A tyrosine stands on a strand of the target, a CXXC motif containing zinc binding protein from Gamasina, in a patch it shares with threonines, glutamines and acidic side chains. The binder facing it is a helical miniprotein of 74 residues.

Target sequence: MVKIALELNANLENLVHLEPADDSFVWYLKVKCGGCGEVNDNWVSVELESRQDIPGSRGDANLVIKCKLCSRTNTLDIITDSRKAYTTSEKSQKIIAFDCRGLELVDFDPRDGWVAKTEEGKVFDEVDLTEKEWTDYDEKKQQTVGVYEVKWSFKKL

Starting binder: QSPFLAFLWRQLRWLEANAEEPEDLETARESRAVLEALQRQEETPENAKERRKIMVYILRARMRVYRRIKKAQQ

Structure prediction before any mutation:
């Protein structure tokens, strides 16, 4: 059982927060079986409120996946209360952590569903980071806001 | 002139002053034509989507040019 943090790094222009909009946010991850090294063919979709039964157990997890090569049943859970807004422009920061059993995390796709906020409290919802950048206009301040050069990494905790 | 259009003209003028690559120069030229046309129109709900599209187009080009300048200074 391994706890893995996702670190985000981005350039924030005239924004002080970037975070998932709510608990229905979908984390798209590429996973690898820790037993045999087989990388899953498809992105997996992980949501906080999604629960899947673990075969042969009374327990569940946010993701339950059987390795197609070695038949090992592996799991992933979002660690409760680990989600944090990204606030440190141009620096790596942990924004969420996962509890992995038999899985390694090899990639992340940010896609859409983000929210950004200005220092003055203006909220931009529906921020889409599919292209690893997003920009808009803050009408009151008459200035650009944006998220650029979006990067990520995984770090064992 | 609305504050939104004034903002876009400021961004476009910066882009025109700083763009050097053919792609950015073409974006600046196309954007100028669009802004000149929009400036002659009344702001309506129908053209709000068009105004937002040109905003994103200009701001993305601005960021491309800015990144090139930043890299050249490293």
């Amino acid at each position: 059982m391994v706890k893995i943090a996702l670190e985000l790094n981005a350039n924030l222009e005239n924004l002080v927060h970037l975070e998932p909009a709510d608990d229905s946010f979908v984390w798209y991850l590429k996973v690898k079986c820790g037993g045999c090294g087989e990388v899953n063919d498809n992105w997996v979709s992980v949501e906080l409120e999604s629960r899947q039964d673990i075969p042969g157990s009374r327990g569940d997890a946010n993701l339950v996946i059987k390795c197609k090569l070695c038949s090992r049943t592996n799991t992933l859970d979002i660690i409760t209360d680990s989600r944090k807004a990204y606030t440190t422009s141009e620096k790596s920061q942990k924004i969420i952590a996962f509890d992995c059993r038999g899985l390694e995390l090899v990639d992340f796709d940010p896609r859409d569903g983000w929210v950004a906020k200005t220092e003055e409290g203006k909220v931009f919802d529906e921020v889409d980071l599919t292209e690893k950048e997003w920009t808009d206009y803050d009408e009151k301040k008459q200035q650009t806001v944006g998220v650029y050069e979006v990067k990520w990494s995984f770090k064992k905790l | 002139q609305s504050p939104f259009l004034a903002f876009l003209w400021r961004q476009l003028r910066w882009l025109e002053a700083n763009a050097e690559e053919p792609e950015d120069l073409e974006t600046a030229r196309e954007s100028r034509a669009v802004l000149e046309a929009l400036q002659r129109q009344e702001e309506t709900p129908e053209n709000a989507k068009e105004r937002r599209k040109i905003m994103v187009y200009i701001l993305r080009a601005r960021m491309r040019v800015y990144r090139r300048i930043k890299k050249a200074q490293q």

All structures and outcomes here come from computed predictions, and no affinity has been measured. Each candidate mutates the binder and is compared with the parent sequence, the best design so far. Initially, the binder's first helix lies against target Tyr137 and its neighbours, while its third helix offers basic side chains to the target's acids.

## Candidate 1

Problem: What happens when Phe7 goes to Trp and Arg52 to Gln?

Solution: Predicted binding is weaker. Phe7, in the first helix, rests against target Tyr137, Gln142, Gln143 and Thr144. The larger Trp loses Gln142, and binder Arg10 loses its hydrogen bond to that residue's backbone. In the third helix, neutral Gln52 only grazes target Asp136, where Arg formed a salt bridge. Either mutation could be responsible.

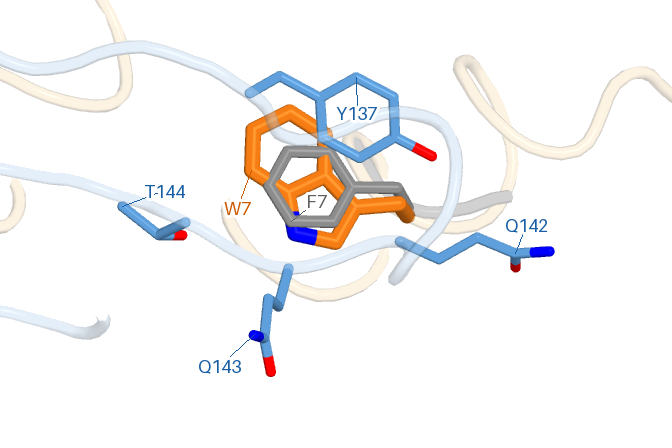
Phe7 to Trp beside Tyr137, Gln142, Gln143 and Thr144, with the old side chain gray, the new one orange and target residues blue. These views use one predicted model apiece and draw its polar contacts as dashes; the text goes by what most predictions agree on, which may be fewer bonds.

## Candidate 2

Problem: How does the binder fare with Phe7 to Ser and Lys70 to Leu?

Solution: The predicted loss is large, and no reliable bound arrangement emerges. Ser is probably too small to cover the surface beneath Phe7, and Leu cannot replace the third-helix salt bridge from Lys70 to target Glu90.

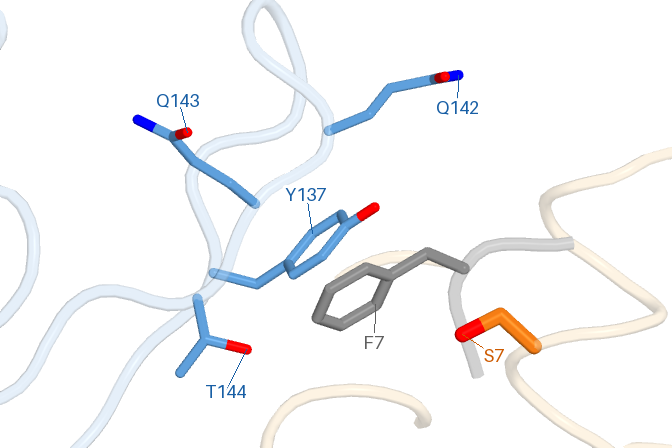
Phe7 to Ser, with target Tyr137, Gln142, Gln143 and Thr144.

## Candidate 3

Problem: What follows from Gln11 to Tyr together with Arg67 to Lys?

Solution: The candidate underperforms in silico. Tyr11, in the first helix, settles against target Thr144, which Gln only brushed. Lys67, in the third, keeps arginine's salt bridge to target Glu133 and its contact with Glu149. These contacts do not explain the decline.

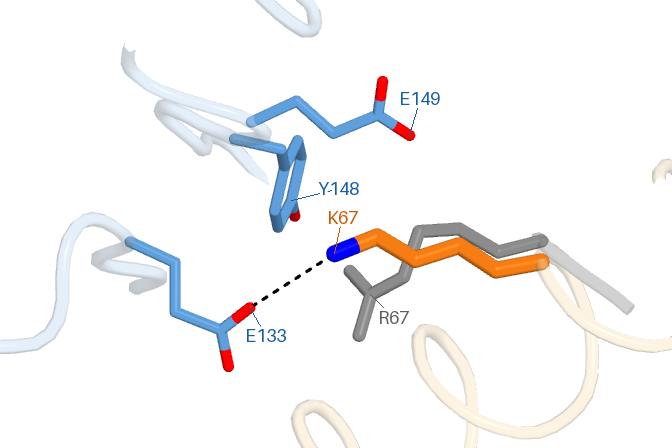
Arg67 to Lys, with target Glu133, Tyr148 and Glu149.

## Candidate 4

Problem: Which way do Phe4 to Ala and Phe7 to Trp move the prediction?

Solution: The modelled interaction gets much weaker, leaving the binder's placement uncertain. Both phenylalanines lie against target Tyr137 in the parent sequence. Ala removes most of one side chain while Trp enlarges the other, which may spoil their joint fit around the tyrosine.

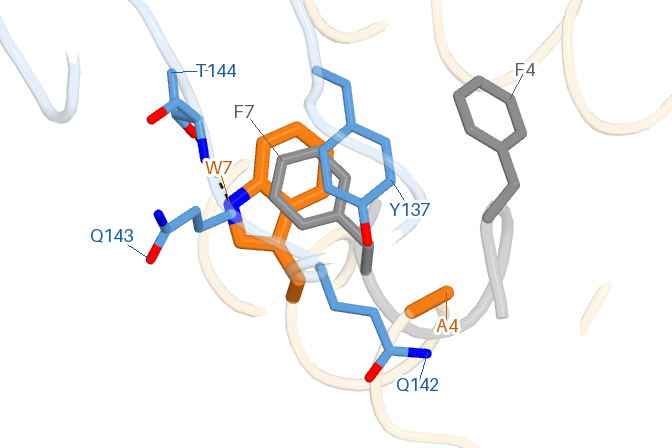
Phe4 to Ala and Phe7 to Trp, with target Tyr137, Gln142, Gln143 and Thr144.

## Candidate 5

Problem: What is the effect of Phe4 to Leu with Arg60 to Gln?

Solution: This pair is predicted to weaken binding. Leu4 still meets target Tyr137. In the third helix, however, position 60 trades its salt bridge with target Glu131 for a hydrogen bond to Glu133. Binder Arg67 loses its bridge to Glu133, and Arg10 its bond to the target backbone. Reduced charge pairing is a plausible cause.

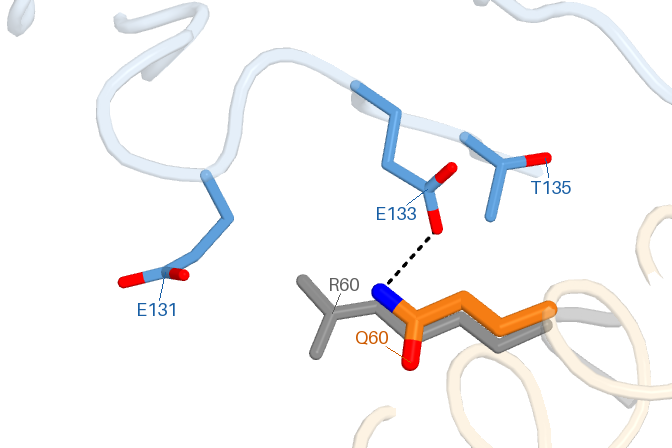
Arg60 to Gln, with target Glu131, Glu133 and Thr135.

## Candidate 6

Problem: What do Arg52 to Val and Arg60 to Asp do together?

Solution: Predicted binding is far weaker, with no dependable model of the complex. The arginines paired with target Asp136 and Glu131. Val has no charge to offer, and Asp brings a negative one to an acidic surface, where it is probably repelled.

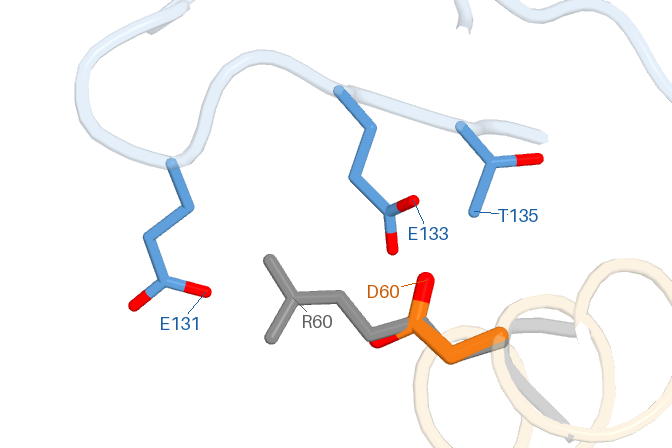
Arg60 to Asp, laid onto the parent sequence's pose, with target Glu131, Glu133 and Thr135.

## Candidate 7

Problem: Where do Leu59 to Tyr and Lys70 to Leu lead?

Solution: They bring a large predicted loss, and the binder cannot be placed with confidence. Leu59, in the third helix, sits against target Thr135 and Thr144, where a long aromatic side chain may not fit. The bridge to target Glu90 is also forfeited, as in candidate 2, so Tyr cannot take the blame alone.

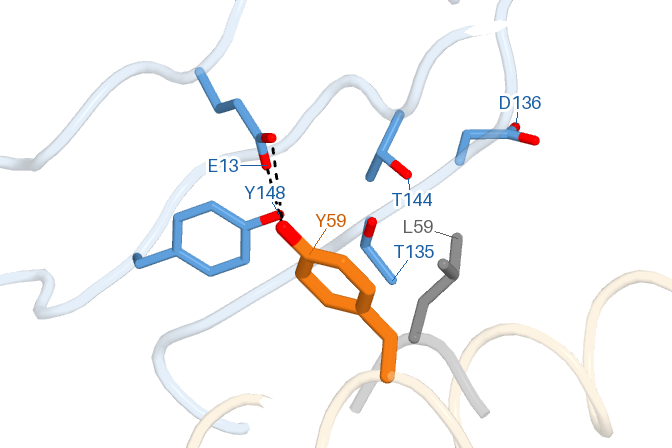
Leu59 to Tyr, with target Glu13, Thr135, Asp136, Thr144 and Tyr148.

## Candidate 8

Problem: How does Phe4 to His combine with Arg67 to Lys?

Solution: The candidate underperforms badly in silico and yields no trustworthy pose. His is more polar than Phe and may make a poorer partner for target Tyr137. Lys retains the charge that faces target Glu133, but it also appeared in candidate 3 and may contribute to both declines.

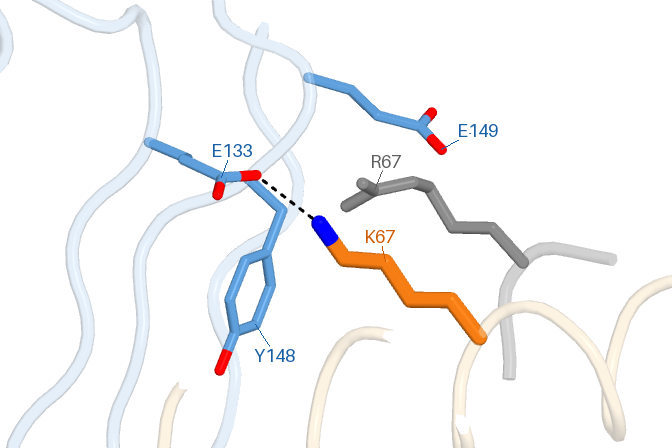
Arg67 to Lys, with target Glu133, Tyr148 and Glu149.

## Candidate 9

Problem: What comes of Phe4 to Leu and Phe7 to Tyr?

Solution: Predicted binding is stronger. Leu4 maintains contact with target Tyr137. Tyr7 keeps a ring against target Tyr137, Gln142 and Gln143, and adds hydrogen bonding to Thr144, including its backbone. Binder Arg60 gains contact with target Glu133, although Arg10 lets go of Gln142. The new hydroxyl may help, but neither mutation is tested alone. Both are carried into the new parent sequence.

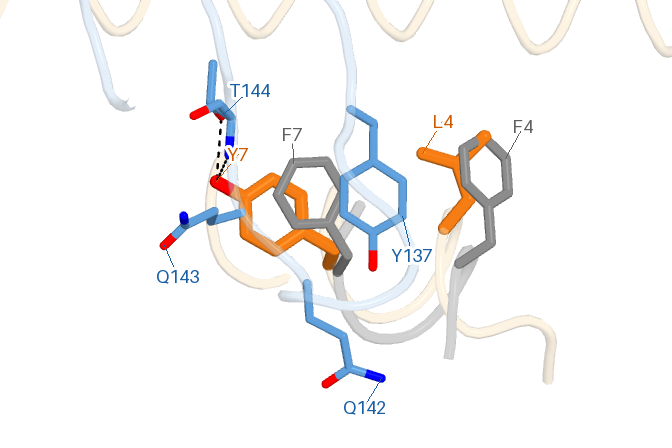
Phe4 to Leu and Phe7 to Tyr, with target Tyr137, Gln142, Gln143 and Thr144.

## Candidate 10

Problem: What results from Pro3 to His and Tyr7 to Trp?

Solution: The modelled interaction gets far weaker, and its geometry is unresolved. Pro3, early in the first helix, only skims target Tyr137 and Gln142. Trp7 gives up the hydroxyl near target Thr144 and adds bulk. Every candidate with Trp here has declined, suggesting a poor fit, though always alongside another mutation.

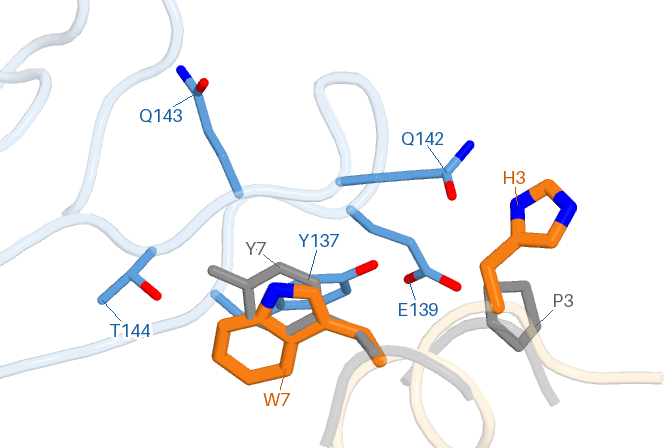
Pro3 to His and Tyr7 to Trp, with target Tyr137, Glu139, Gln142, Gln143 and Thr144.

## Candidate 11

Problem: How does the prediction respond to Arg10 to Glu and Met63 to Leu?

Solution: It shows a large loss, without a convincing bound structure. Arg10 has no stable target contact in this parent sequence, but reversing its charge may create repulsion from the acidic site. Met63, in the third helix, touches target Glu13 and Tyr148, which the shorter, branched Leu may reach less easily.

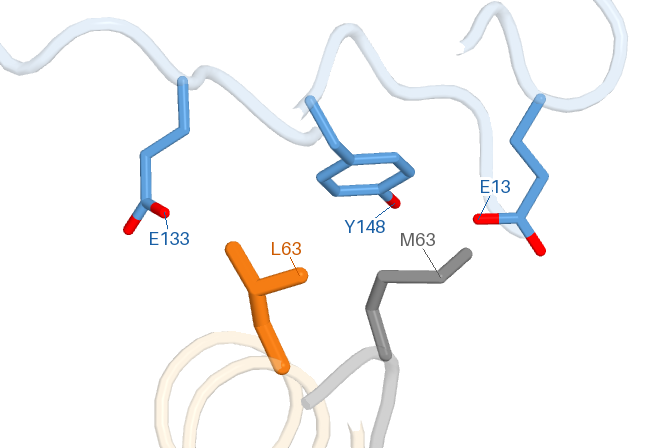
Met63 to Leu, with target Glu13, Glu133 and Tyr148.

## Candidate 12

Problem: What happens with Tyr7 to Phe and Met63 to Tyr?

Solution: The candidate outperforms the parent sequence in silico. Phe7 gives up hydrogen bonding to target Thr144 but still lies against it. Tyr63 leaves target Glu13, stays against Tyr148, and both touches Glu149 and hydrogen bonds to it and to Asn11. Binder Pro3 gains contact with target Glu139, while Arg67 stops packing against Glu149.

A ring with a polar tip seems well suited to the mixed surface around position 63, and the hydroxyl at 7 appears dispensable in this setting. Both mutations are carried forward, along with Leu4.

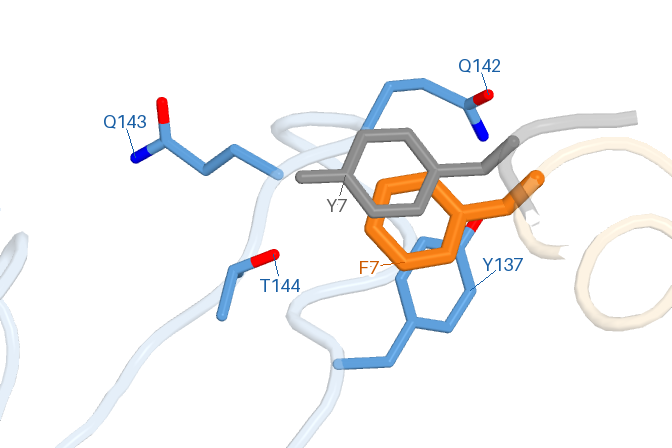
Tyr7 to Phe, with target Tyr137, Gln142, Gln143 and Thr144.

## Candidate 13

Problem: What is the outcome of Leu4 to Met and Tyr63 to Ala?

Solution: These mutations are predicted to weaken binding greatly. Met4 still meets target Tyr137, but Ala63 keeps only Tyr148 and loses the hydrogen bonds to Asn11 and Glu149. Binder Arg67 regains a bridge to target Glu133, while Pro3 and Arg60 lose packing. Removing the tyrosine is the likelier cause.

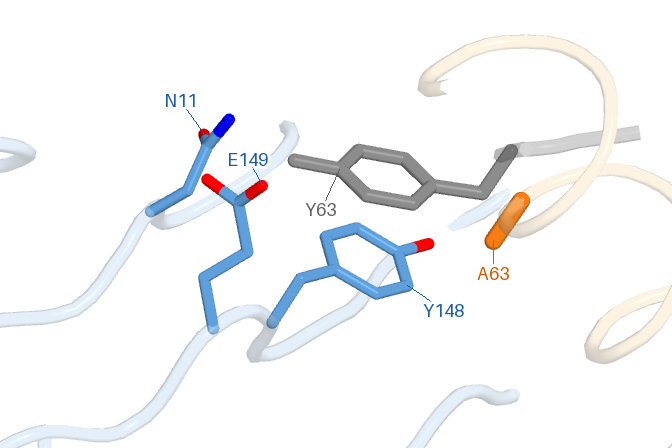
Tyr63 to Ala, with target Asn11, Tyr148 and Glu149.

## Candidate 14

Problem: How do Leu59 to Phe and Arg68 to Ala affect the interface?

Solution: Predicted binding is much weaker. Phe59 adds target Asp136 and Tyr137 to its threonine neighbours, and binder Arg64 and Lys71 form new salt bridges. Yet binder Phe7 loses target Tyr137 and Gln142, suggesting that the new ring crowds it aside. Position 68, in the third helix, makes no lasting contact either way, though Ala removes a positive charge.

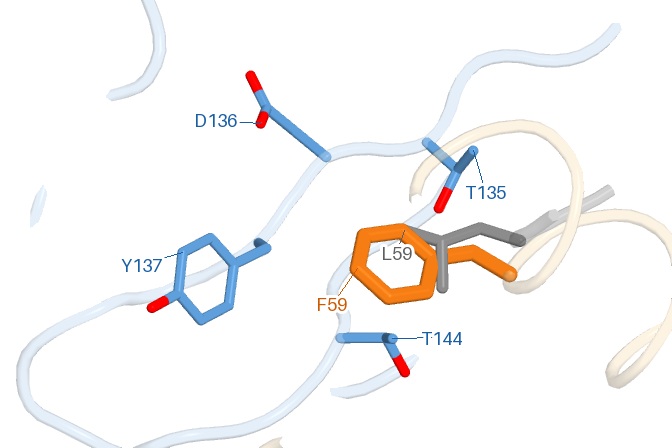
Leu59 to Phe, with target Thr135, Asp136, Tyr137 and Thr144.

## Candidate 15

Problem: What do Arg60 to Tyr and Arg62 to Lys produce?

Solution: The result is a predicted loss. Tyr60 lies along target Glu133, Trp134, Thr135 and Tyr148 and hydrogen bonds to the target backbone, but the salt bridges to Glu131 and Glu133 disappear. Nearby in the third helix, Lys62 does not keep arginine's bridge to target Glu13. Broader packing apparently fails to repay the lost charge pairs.

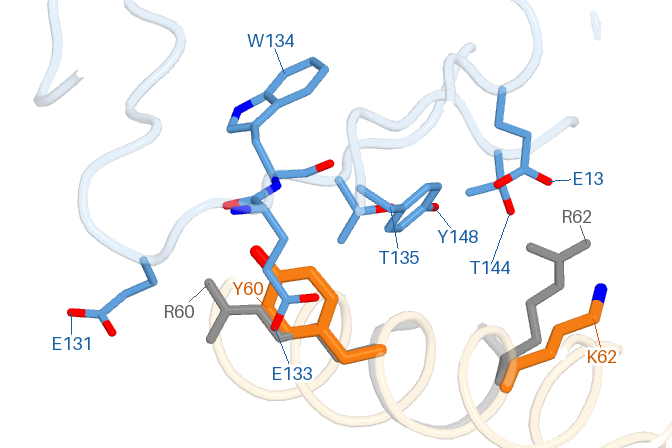
Arg60 to Tyr and Arg62 to Lys, with target Glu13, Glu131, Glu133, Trp134, Thr135 and Tyr148.

## Candidate 16

Problem: How does the binder fare with Phe7 to Val and Arg67 to Asn?

Solution: The modelled interaction gets much weaker. Val7 reaches target Tyr137 but no longer Gln142, Gln143 or Thr144. Asn67 replaces a salt bridge to target Glu149 with a hydrogen bond. Lost coverage and lost charge may both contribute.

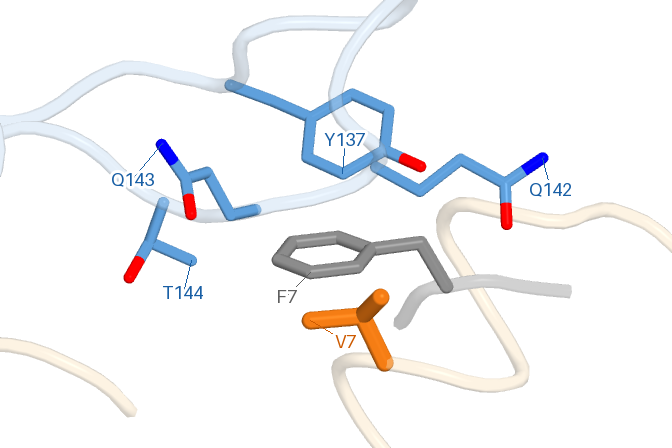
Phe7 to Val, with target Tyr137, Gln142, Gln143 and Thr144.

## What the target wants

The best design is candidate 12, which differs from the start by Phe4 to Leu and Met63 to Tyr. Its predicted binding is far stronger than the starting binder's, and its interface is modelled with confidence.

Final binder: QSPLLAFLWRQLRWLEANAEEPEDLETARESRAVLEALQRQEETPENAKERRKIMVYILRARYRVYRRIKKAQQ

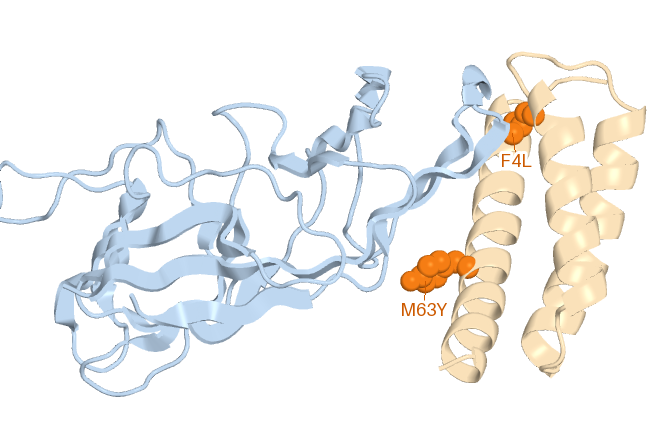
The final complex, with the target pale blue, the binder pale orange and the side chains that differ from the start as orange spheres.

Since mutations come in pairs, preferences at single positions are inferences. On the first helix, the predictions favor a hydrophobic side chain such as Leu at 4, against target Tyr137, and Phe or Tyr at 7, spanning Tyr137 and Gln142 through Thr144. On the third, they favor a compact Leu at 59 over the target's threonines, and Tyr at 63 to reach Asn11, Tyr148 and Glu149. Around these, they favor keeping arginines at 52, 60, 62 and 67, facing target Asp136, the Glu131 and Glu133 pair, Glu13 and Glu149 respectively.

They disfavor Trp or small residues at 7, Ala or His at 4, aromatic rings at 59, shorter side chains at 63, and removing or reversing positive charge near this acidic surface. Extra contacts are no guarantee of a predicted gain when they come at the expense of existing packing or salt bridges.